# A nanobody against the helical face of Gp10

A tyrosine projecting from a helix was the landmark of this site on Gp10, a protein from Eubacterium. Hydrophobic and acidic side chains shared its helix, and a proline-bearing loop followed.

Target sequence: MFKLEDISEKVFDALVYLQHPDKQVVFESWYRQDIDLTHIVFQQIEETPKSFADDEIESVEHVVSVDVFGKDSREVHKMKVDAIKYMRNAGFVWTGTGYEYLREIDYYHQELKFYYLEEL

Starting nanobody (VHH): QGQLVESGGGLVQPGGSLRLSCADAGSTFGVLGMGWYRQAPGKERELVARINRYGAATYADFVKGRFTISRDNAKSTLYLQMNSLKPEDTAMYYCAKLVRESRLYARYYWGQGTRVTVSA

The two are predicted to dock like this:
Amino acid sequence: MFKLEDISEKVFDALVYLQHPDKQVVFESWYRQDIDLTHIVFQQIEETPKSFADDEIESVEHVVSVDVFGKDSREVHKMKVDAIKYMRNAGFVWTGTGYEYLREIDYYHQELKFYYLEEL
Amino acid sequence: QGQLVESGGGLVQPGGSLRLSCADAGSTFGVLGMGWYRQAPGKERELVARINRYGAATYADFVKGRFTISRDNAKSTLYLQMNSLKPEDTAMYYCAKLVRESRLYARYYWGQGTRVTVSA
Repeated sequence: MFKLEDISEKVFDALVYLQHPDKQVVFESWYRQDIDLTHIVFQQIEETPKSFADDEIESVEHVVSVDVFGKDSREVHKMKVDAIKYMRNAGFVWTGTGYEYLREIDYYHQELKFYYLEEL
Repeated sequence: QGQLVESGGGLVQPGGSLRLSCADAGSTFGVLGMGWYRQAPGKERELVARINRYGAATYADFVKGRFTISRDNAKSTLYLQMNSLKPEDTAMYYCAKLVRESRLYARYYWGQGTRVTVSA
């Protein structure tokens, strides 16, 4: 019998110190929200069990996306740097970054990818 | 959640020192960290320093080593030692605590503040 960690709660706990004093700016899952503040949307992308030789799962690999959005590129960059630091302190491995500028809504977007190996 | 009560503010000359205290009569349940914020007239409230539940401190850039945050767990009291004070440090200083309210939600609780005035 194995237990899975709540990866969403683990990510939230790592990033909670990025909360704005007046508003929530760290959210799980993909959804639309009108926020003028620089903010984060995170989600688990993959969950892959490993080691099936005797039908026992020995570990679970997790891939997580942490997406930073905002209208000020300097604020987005600072939040990106802080998010990487906090996620690494929580045991996640930073595996890559994508970025784009969303012209239609004038938003900067930094997509951070993380890996976490859960030993069972 | 209990009341946060700040003390230790006052009038001081440039170059002087003050020690702010924040007594927390409330529960420690769910508390992720505590911090000091300040607000000068006509300006937005800004972070001065915070300390997480593990004792790790973060300081705003303008502090430049002049202030030290600390916590006495036995007395449930947060401190801010302020040295080398400048007129620019004149503001209302607020104690805050960050409390987990549910699985993916946390919010700040605030004290009423203590005034610090730095003038010749």

Every structure and binding verdict here came from calculation, and none from experiment. Numbering runs sequentially along each chain, without an antibody scheme.

At the start, all three binder CDRs met target Tyr17. CDR3 also reached the target's Phe12, Val16 and acidic Asp6, Glu9 and Asp13, and joined framework aromatics around target Pro21. All mutations were in the binder, and each design was built from and compared with the current lead.

## The hydrophobic helix face and its borders

Design 1 combined p.Leu32Val and p.Ala106Phe. Leu32 had rested on target Val16 and Tyr17, and Ala106 on target Phe12, with a backbone hydrogen bond to Gln19. Predicted binding was far weaker. No reliable complex emerged, possibly because a phenyl ring could not fit where a methyl group had.

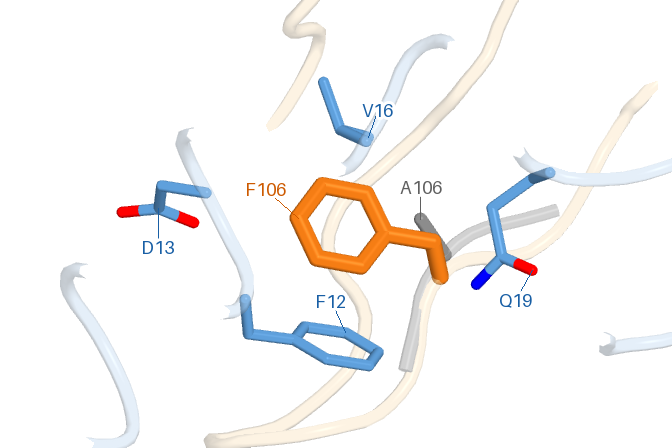
Binder p.Ala106Phe, with the old side chain gray, the new one orange, and target Phe12, Asp13, Val16 and Gln19 blue. These views use one predicted model apiece and draw its polar contacts as dashes; the description keeps to bonds found in a majority of the models.

Design 2 carried p.Leu32Tyr, p.Thr58Trp, p.Leu104Tyr and p.Ala106Thr. Besides the two helix contacts just described, it altered Thr58, which had grazed target Tyr86, and Leu104, which had lain against target Phe12 and Glu28. The calculation strongly disfavored it. Its placement was uncertain, and although four larger side chains suggested crowding, none could be singled out.

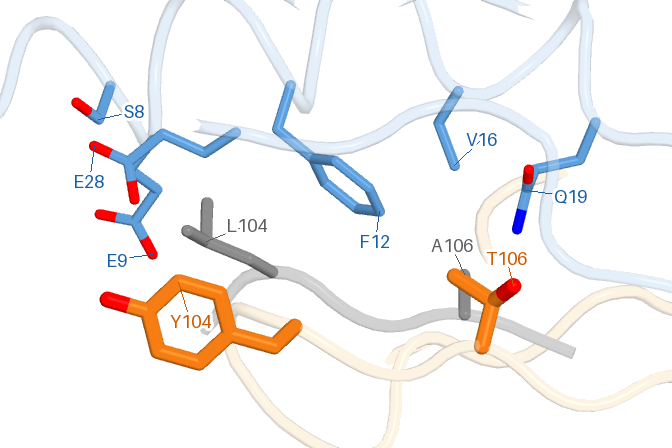
Binder p.Leu104Tyr and p.Ala106Thr, overlaid on the earlier pose near target Phe12, Val16 and Glu28.

In design 3, p.Leu98Phe and p.Leu104Tyr replaced the leucines that had met target Val16 and Tyr17, and target Phe12 and Glu28, respectively. It came out far behind in the prediction, without a dependable binding mode. One or both rings may have been too bulky.

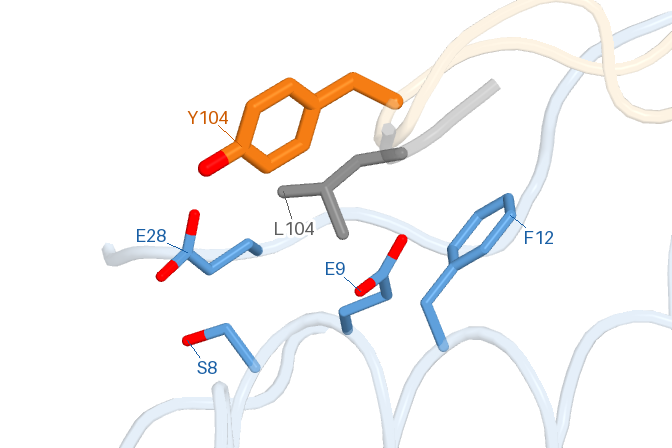
Binder p.Leu104Tyr, overlaid on the earlier pose beside target Ser8, Glu9, Phe12 and Glu28.

Design 4 shortened the contact with target Val16 and Tyr17 through p.Leu98Val, while p.Arg103Lys changed the salt-bridge partner of target Asp6. It was predicted to bind far worse and could not be placed reliably. Since lysine kept the charge, lost hydrophobic reach at position 98 seemed the likelier cause.

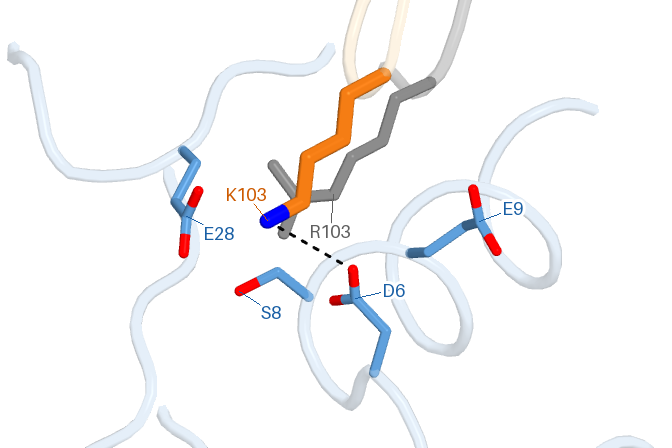
Binder p.Arg103Lys with target Asp6, Ser8, Glu9 and Glu28.

Design 5 paired p.Arg50Asn with p.Leu104Phe. Arg50 had hydrogen-bonded to the backbone of target Tyr17, and Leu104 had touched target Phe12 and Glu28. The pair was predicted to be harmless but no help, so the current lead stayed. Phe104 added target Ser8 and Phe42 to its contacts, and binder Arg53 gained a salt bridge to target Asp13. However, Asn50 lacked the hydrogen bond and binder Tyr37 left target Pro21, so gains and losses may have cancelled.

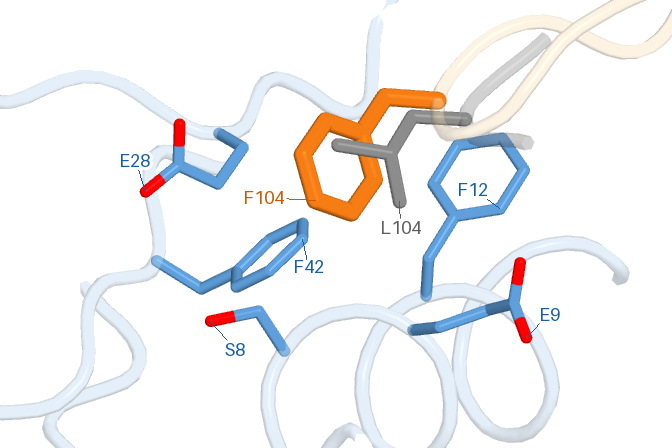
Binder p.Leu104Phe among target Ser8, Phe12, Glu28 and Phe42.

Design 6 changed two residues that had leaned on target Phe12, through p.Leu104Trp and p.Ala106Tyr. It fell far behind in the prediction. No trustworthy arrangement was found, perhaps because two large rings overfilled the space around that phenylalanine.

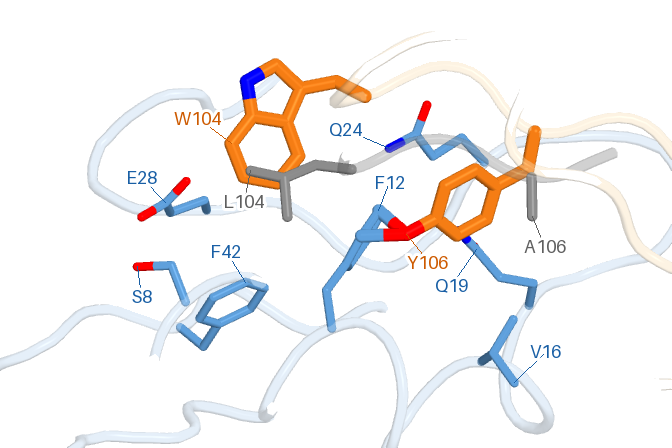
Binder p.Leu104Trp and p.Ala106Tyr near target Phe12, Val16, Gln19 and Glu28.

## The acidic patch and the proline loop

Design 7 introduced p.Gly33Ala and p.Arg100Lys. Gly33 had made no lasting contact, whereas Arg100 had formed salt bridges with target Glu9 and Asp13. The calculation strongly favored this design, and both mutations entered the current lead.

Lys100 kept both bridges and also lay against target Glu9, as did binder Leu104, while Ala33 brushed target Tyr17. The hydrogen bonds from binder Leu32 and Arg50 to that tyrosine disappeared, along with the contact between binder Tyr37 and target Pro21. Lysine may have fitted the acidic pair better, or alanine may have steadied CDR1, but the contacts did not explain so large a gain.

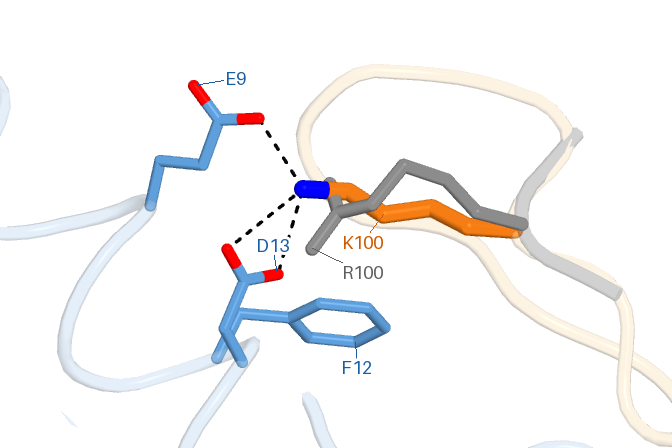
Binder p.Arg100Lys facing target Glu9, Phe12 and Asp13.

Design 8 carried p.Arg50Trp and p.Arg103Gly. Arg50 had only skimmed target Tyr17 and Tyr86, while Arg103 had bridged to target Asp6 and touched Glu9. Predicted binding was much weaker. Neither replacement held a contact, and losing a positive charge beside the acidic patch plausibly contributed.

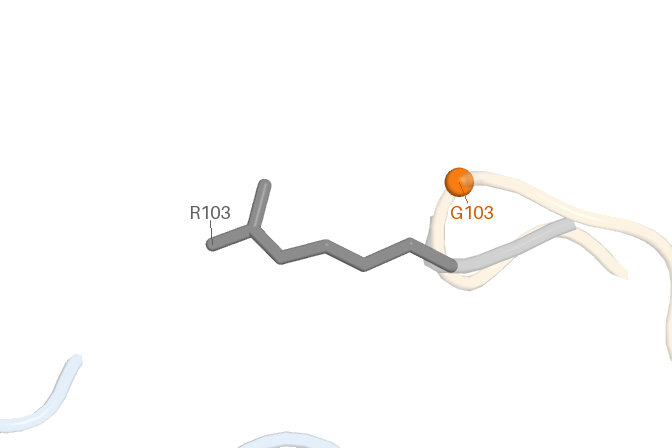
Binder p.Arg103Gly, with the old binder overlaid on the new pose and no target residue near enough to draw.

Design 9 brought together p.Arg103Lys, at the contact with target Asp6 and Glu9, and p.Tyr108Phe, where tyrosine had covered target Gln19, His20 and Pro21. It was predicted to bind worse. Both replacements kept those partners, and although binder Leu104 left target Glu9, hydrogen bonds appeared elsewhere. The contacts offered no clear explanation.

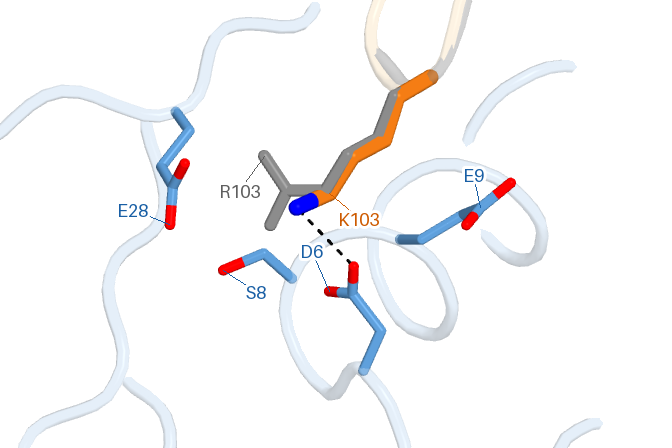
Binder p.Arg103Lys beside target Asp6, Ser8, Glu9 and Glu28.

In design 10, p.Leu32Phe altered a contact with target Val16, and p.Lys100Asp replaced the lysine bridging target Glu9 and Asp13. The pair was predicted to be very harmful and gave no credible complex. Repulsion between the new aspartate and the two target carboxylates was a likely reason, though the phenylalanine could have contributed.

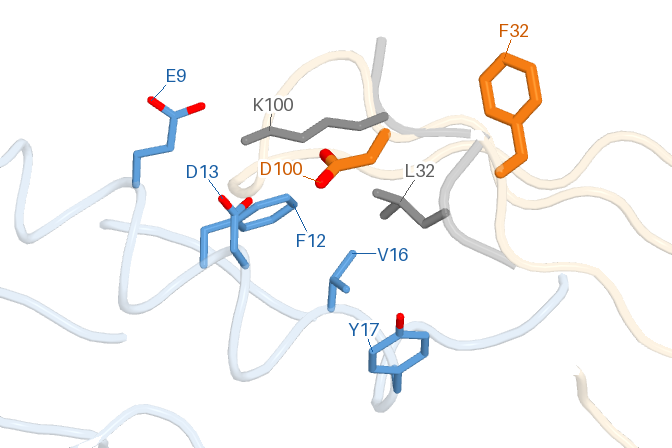
Binder p.Lys100Asp and p.Leu32Phe, overlaid on the earlier pose near target Glu9, Asp13, Val16 and Tyr17.

Design 11 combined p.Ala106Trp, at the contact with target Phe12 and Gln19, with p.Tyr108Met, where the ring had lain along the target's proline loop. It came out far behind in the prediction, its orientation unresolved. Once again, position 106 appeared to have little spare room, although losing the ring at 108 may also have mattered.

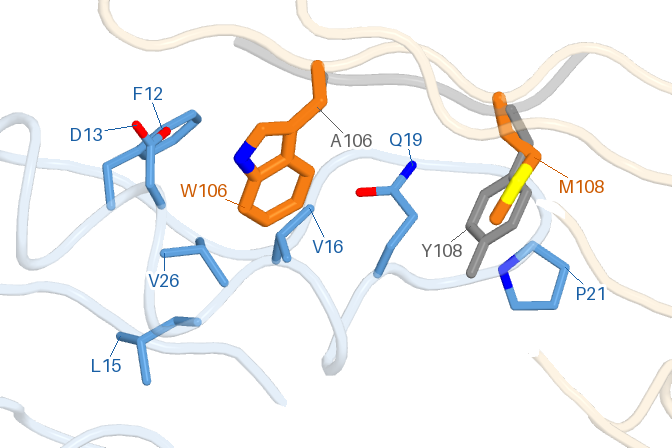
Binder p.Ala106Trp and p.Tyr108Met near target Phe12, Val16, Gln19 and Pro21.

## Target Tyr17 and the surrounding surface

Design 12 made two CDR2 mutations, p.Asn52Leu and p.Ala57Ile. Asn52 had only just reached target Tyr17, and Ala57 had no persistent partner. Predicted binding was stronger, and both were carried forward in the current lead.

Leu52 settled against target Tyr17, while Ile57 stayed out of contact. Binder Leu32 regained its packing with that tyrosine and binder Arg50 its hydrogen bond, though binder Leu98 slipped off target Val16. Covering the aromatic ring with a nonpolar side chain was the likeliest benefit, but the two mutations were not tested separately.

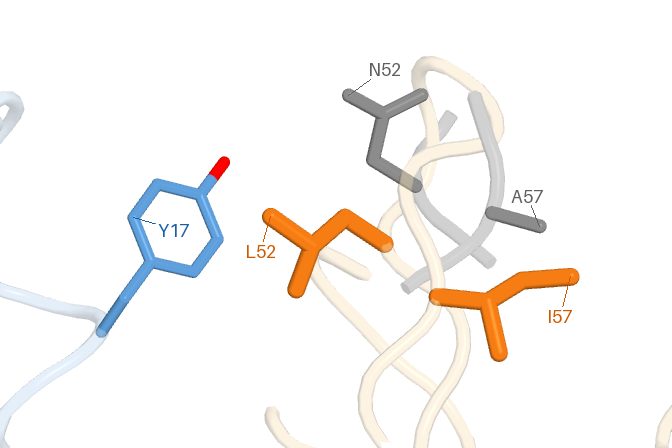
Binder p.Asn52Leu and p.Ala57Ile with target Tyr17.

Design 13 carried p.Lys100Tyr and p.Tyr108His. Lys100 had paired with target Glu9 and Asp13, and Tyr108 had rested on target His20 and Pro21. The calculation disfavored it. Tyr100 hydrogen-bonded to both acids and touched target Phe12, while His108 met target Gln19 and Pro21. Neutral hydrogen bonds may have been a poor substitute for salt bridges.

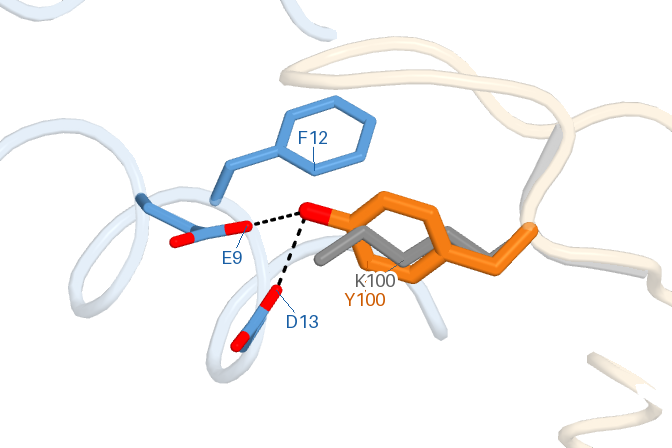
Binder p.Lys100Tyr beside target Glu9, Phe12 and Asp13.

Design 14 changed three partners of target Tyr17 through p.Arg50Lys, p.Leu52Tyr and p.Leu98Ile, and added p.Leu104His at the contact with target Glu9, Phe12 and Glu28. It was predicted to bind much worse, with no convincing placement. Replacing three leucines at once may have spoiled the hydrophobic fit.

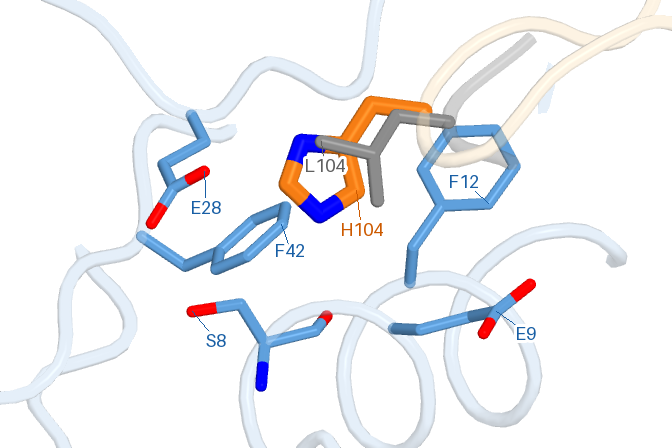
Binder p.Leu104His among target Glu9, Phe12, Glu28 and Phe42.

In design 15, p.Leu98Ala trimmed a side chain that had touched target Tyr17, and p.Ala106Arg lengthened one beside target Phe12. Predicted binding was far weaker, and the geometry remained uncertain. A cavity at 98, crowding at 106 or both would have been consistent with earlier designs.

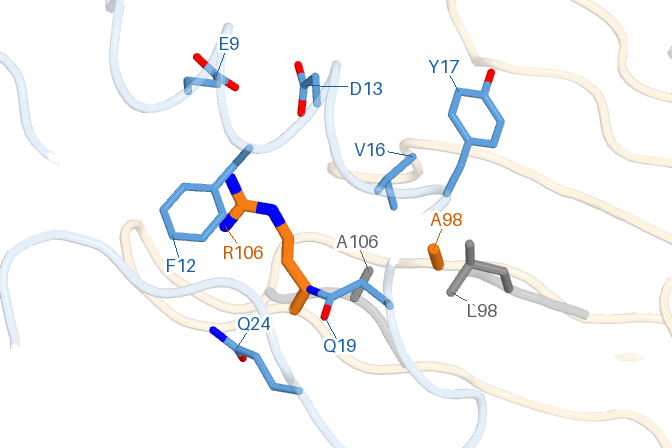
Binder p.Ala106Arg and p.Leu98Ala near target Phe12, Val16, Tyr17 and Gln19.

Design 16 paired p.Leu32Tyr, at the contact with target Val16 and Tyr17, with p.Arg103Asn, at the salt bridge to target Asp6. It came out behind in the prediction. Tyr32 kept both partners and added a hydrogen bond to target Asp13, but Asn103 merely grazed target Glu9. The lost bridge probably outweighed the new bond.

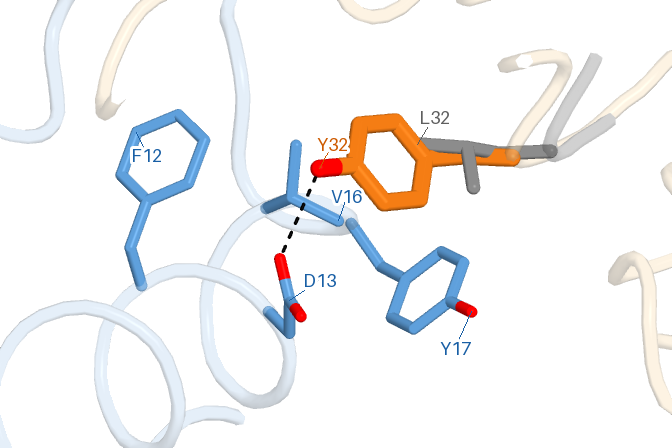
Binder p.Leu32Tyr with target Phe12, Asp13, Val16 and Tyr17.

Design 17 introduced p.Gly30Asn, p.Tyr54Ile, p.Thr58Asn and p.Ser102Gly. Tyr54 had lightly touched target Tyr17, and the others had no stable contact in the current lead. The set was predicted to be helpful, and all four mutations were kept.

Ile54 nestled against target Tyr17 and Tyr86, Asn58 brushed the latter, and Asn30 and Gly102 stayed clear. Binder Leu52 also reached target Tyr86, binder Leu98 recovered target Val16, and binder Ala33 closed onto target Tyr17 as Leu32 withdrew from it. A hydrophobic patch spanning both tyrosines plausibly explained the gain, although no mutation was isolated.

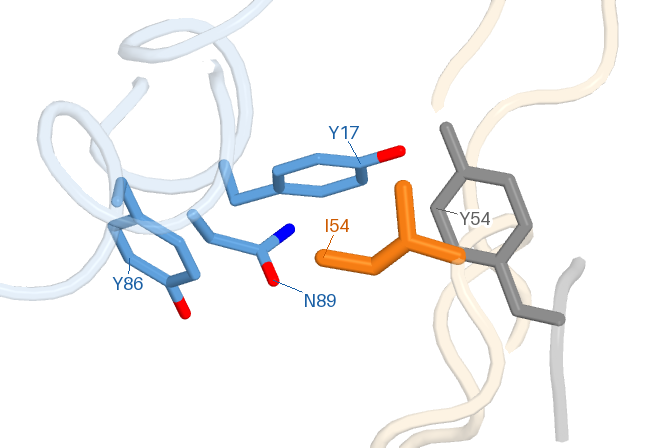
Binder p.Tyr54Ile beside target Tyr17, Tyr86 and Asn89.

Design 18 combined p.Ile54Leu, at the contact with those two tyrosines, and p.Leu98Asp, where leucine had covered target Val16 and Tyr17. It was heavily disfavored by the calculation. Leu54 held no contact, Asp98 scarcely reached target Val16, and binder Ala106 lost its backbone hydrogen bond to target Gln19. A carboxylate against a nonpolar surface was probably costly, and the altered branching at 54 may have added to the loss.

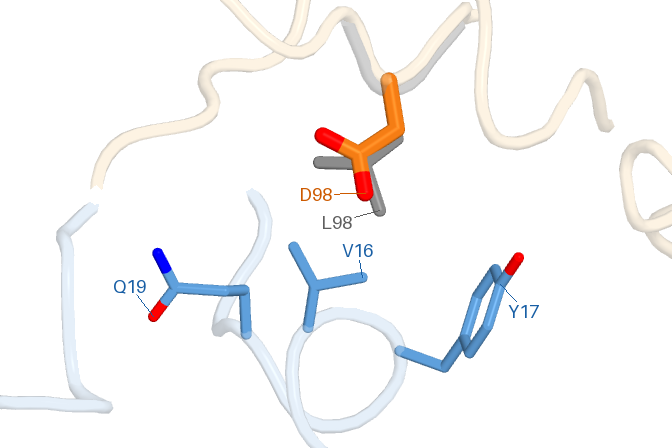
Binder p.Leu98Asp near target Val16, Tyr17 and Gln19.

## The whole interface

Design 17 was the best overall and was predicted to bind far better than the start, with a confidently modelled interface. It carried p.Gly30Asn, p.Gly33Ala, p.Asn52Leu, p.Tyr54Ile, p.Ala57Ile, p.Thr58Asn, p.Arg100Lys and p.Ser102Gly.

Final sequence: QGQLVESGGGLVQPGGSLRLSCADAGSTFNVLAMGWYRQAPGKERELVARILRIGAINYADFVKGRFTISRDNAKSTLYLQMNSLKPEDTAMYYCAKLVKEGRLYARYYWGQGTRVTVSA

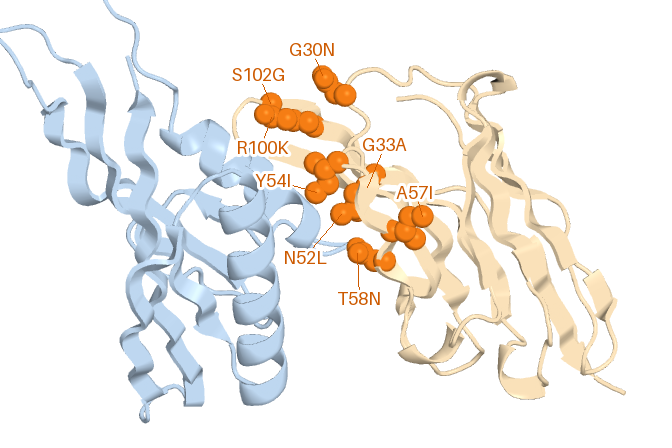
The final complex, with the target pale blue, the binder pale orange and side chains that differ from the start as orange spheres.

The predictions favored an aliphatic cover for target Val16, Tyr17 and Tyr86, supplied by binder Leu32, Ala33, Leu52, Ile54 and Leu98. Beside target Phe12, they favored a small binder residue at 106 and leucine at 104, where phenylalanine also appeared tolerable. The backbones of these two positions hydrogen-bonded to target Gln19 and Gln24, respectively.

Positive charge was favored along the acidic edge, with binder Lys100 facing target Glu9 and Asp13, and binder Arg103 facing target Asp6. At the loop, the final model placed the binder's aromatic Tyr37, Tyr108 and Trp110 around target Pro21, and paired binder Arg45 with target Asp22.

The calculation disfavored every design that enlarged binder Ala106, removed the positive charge at 100, put tyrosine, tryptophan or histidine at 104, or replaced Leu32, Leu98, Arg103 or Tyr108. These mutations always came with others, so the case for avoiding them was strongest where large predicted losses recurred across many different side chains, at positions 98 and 106.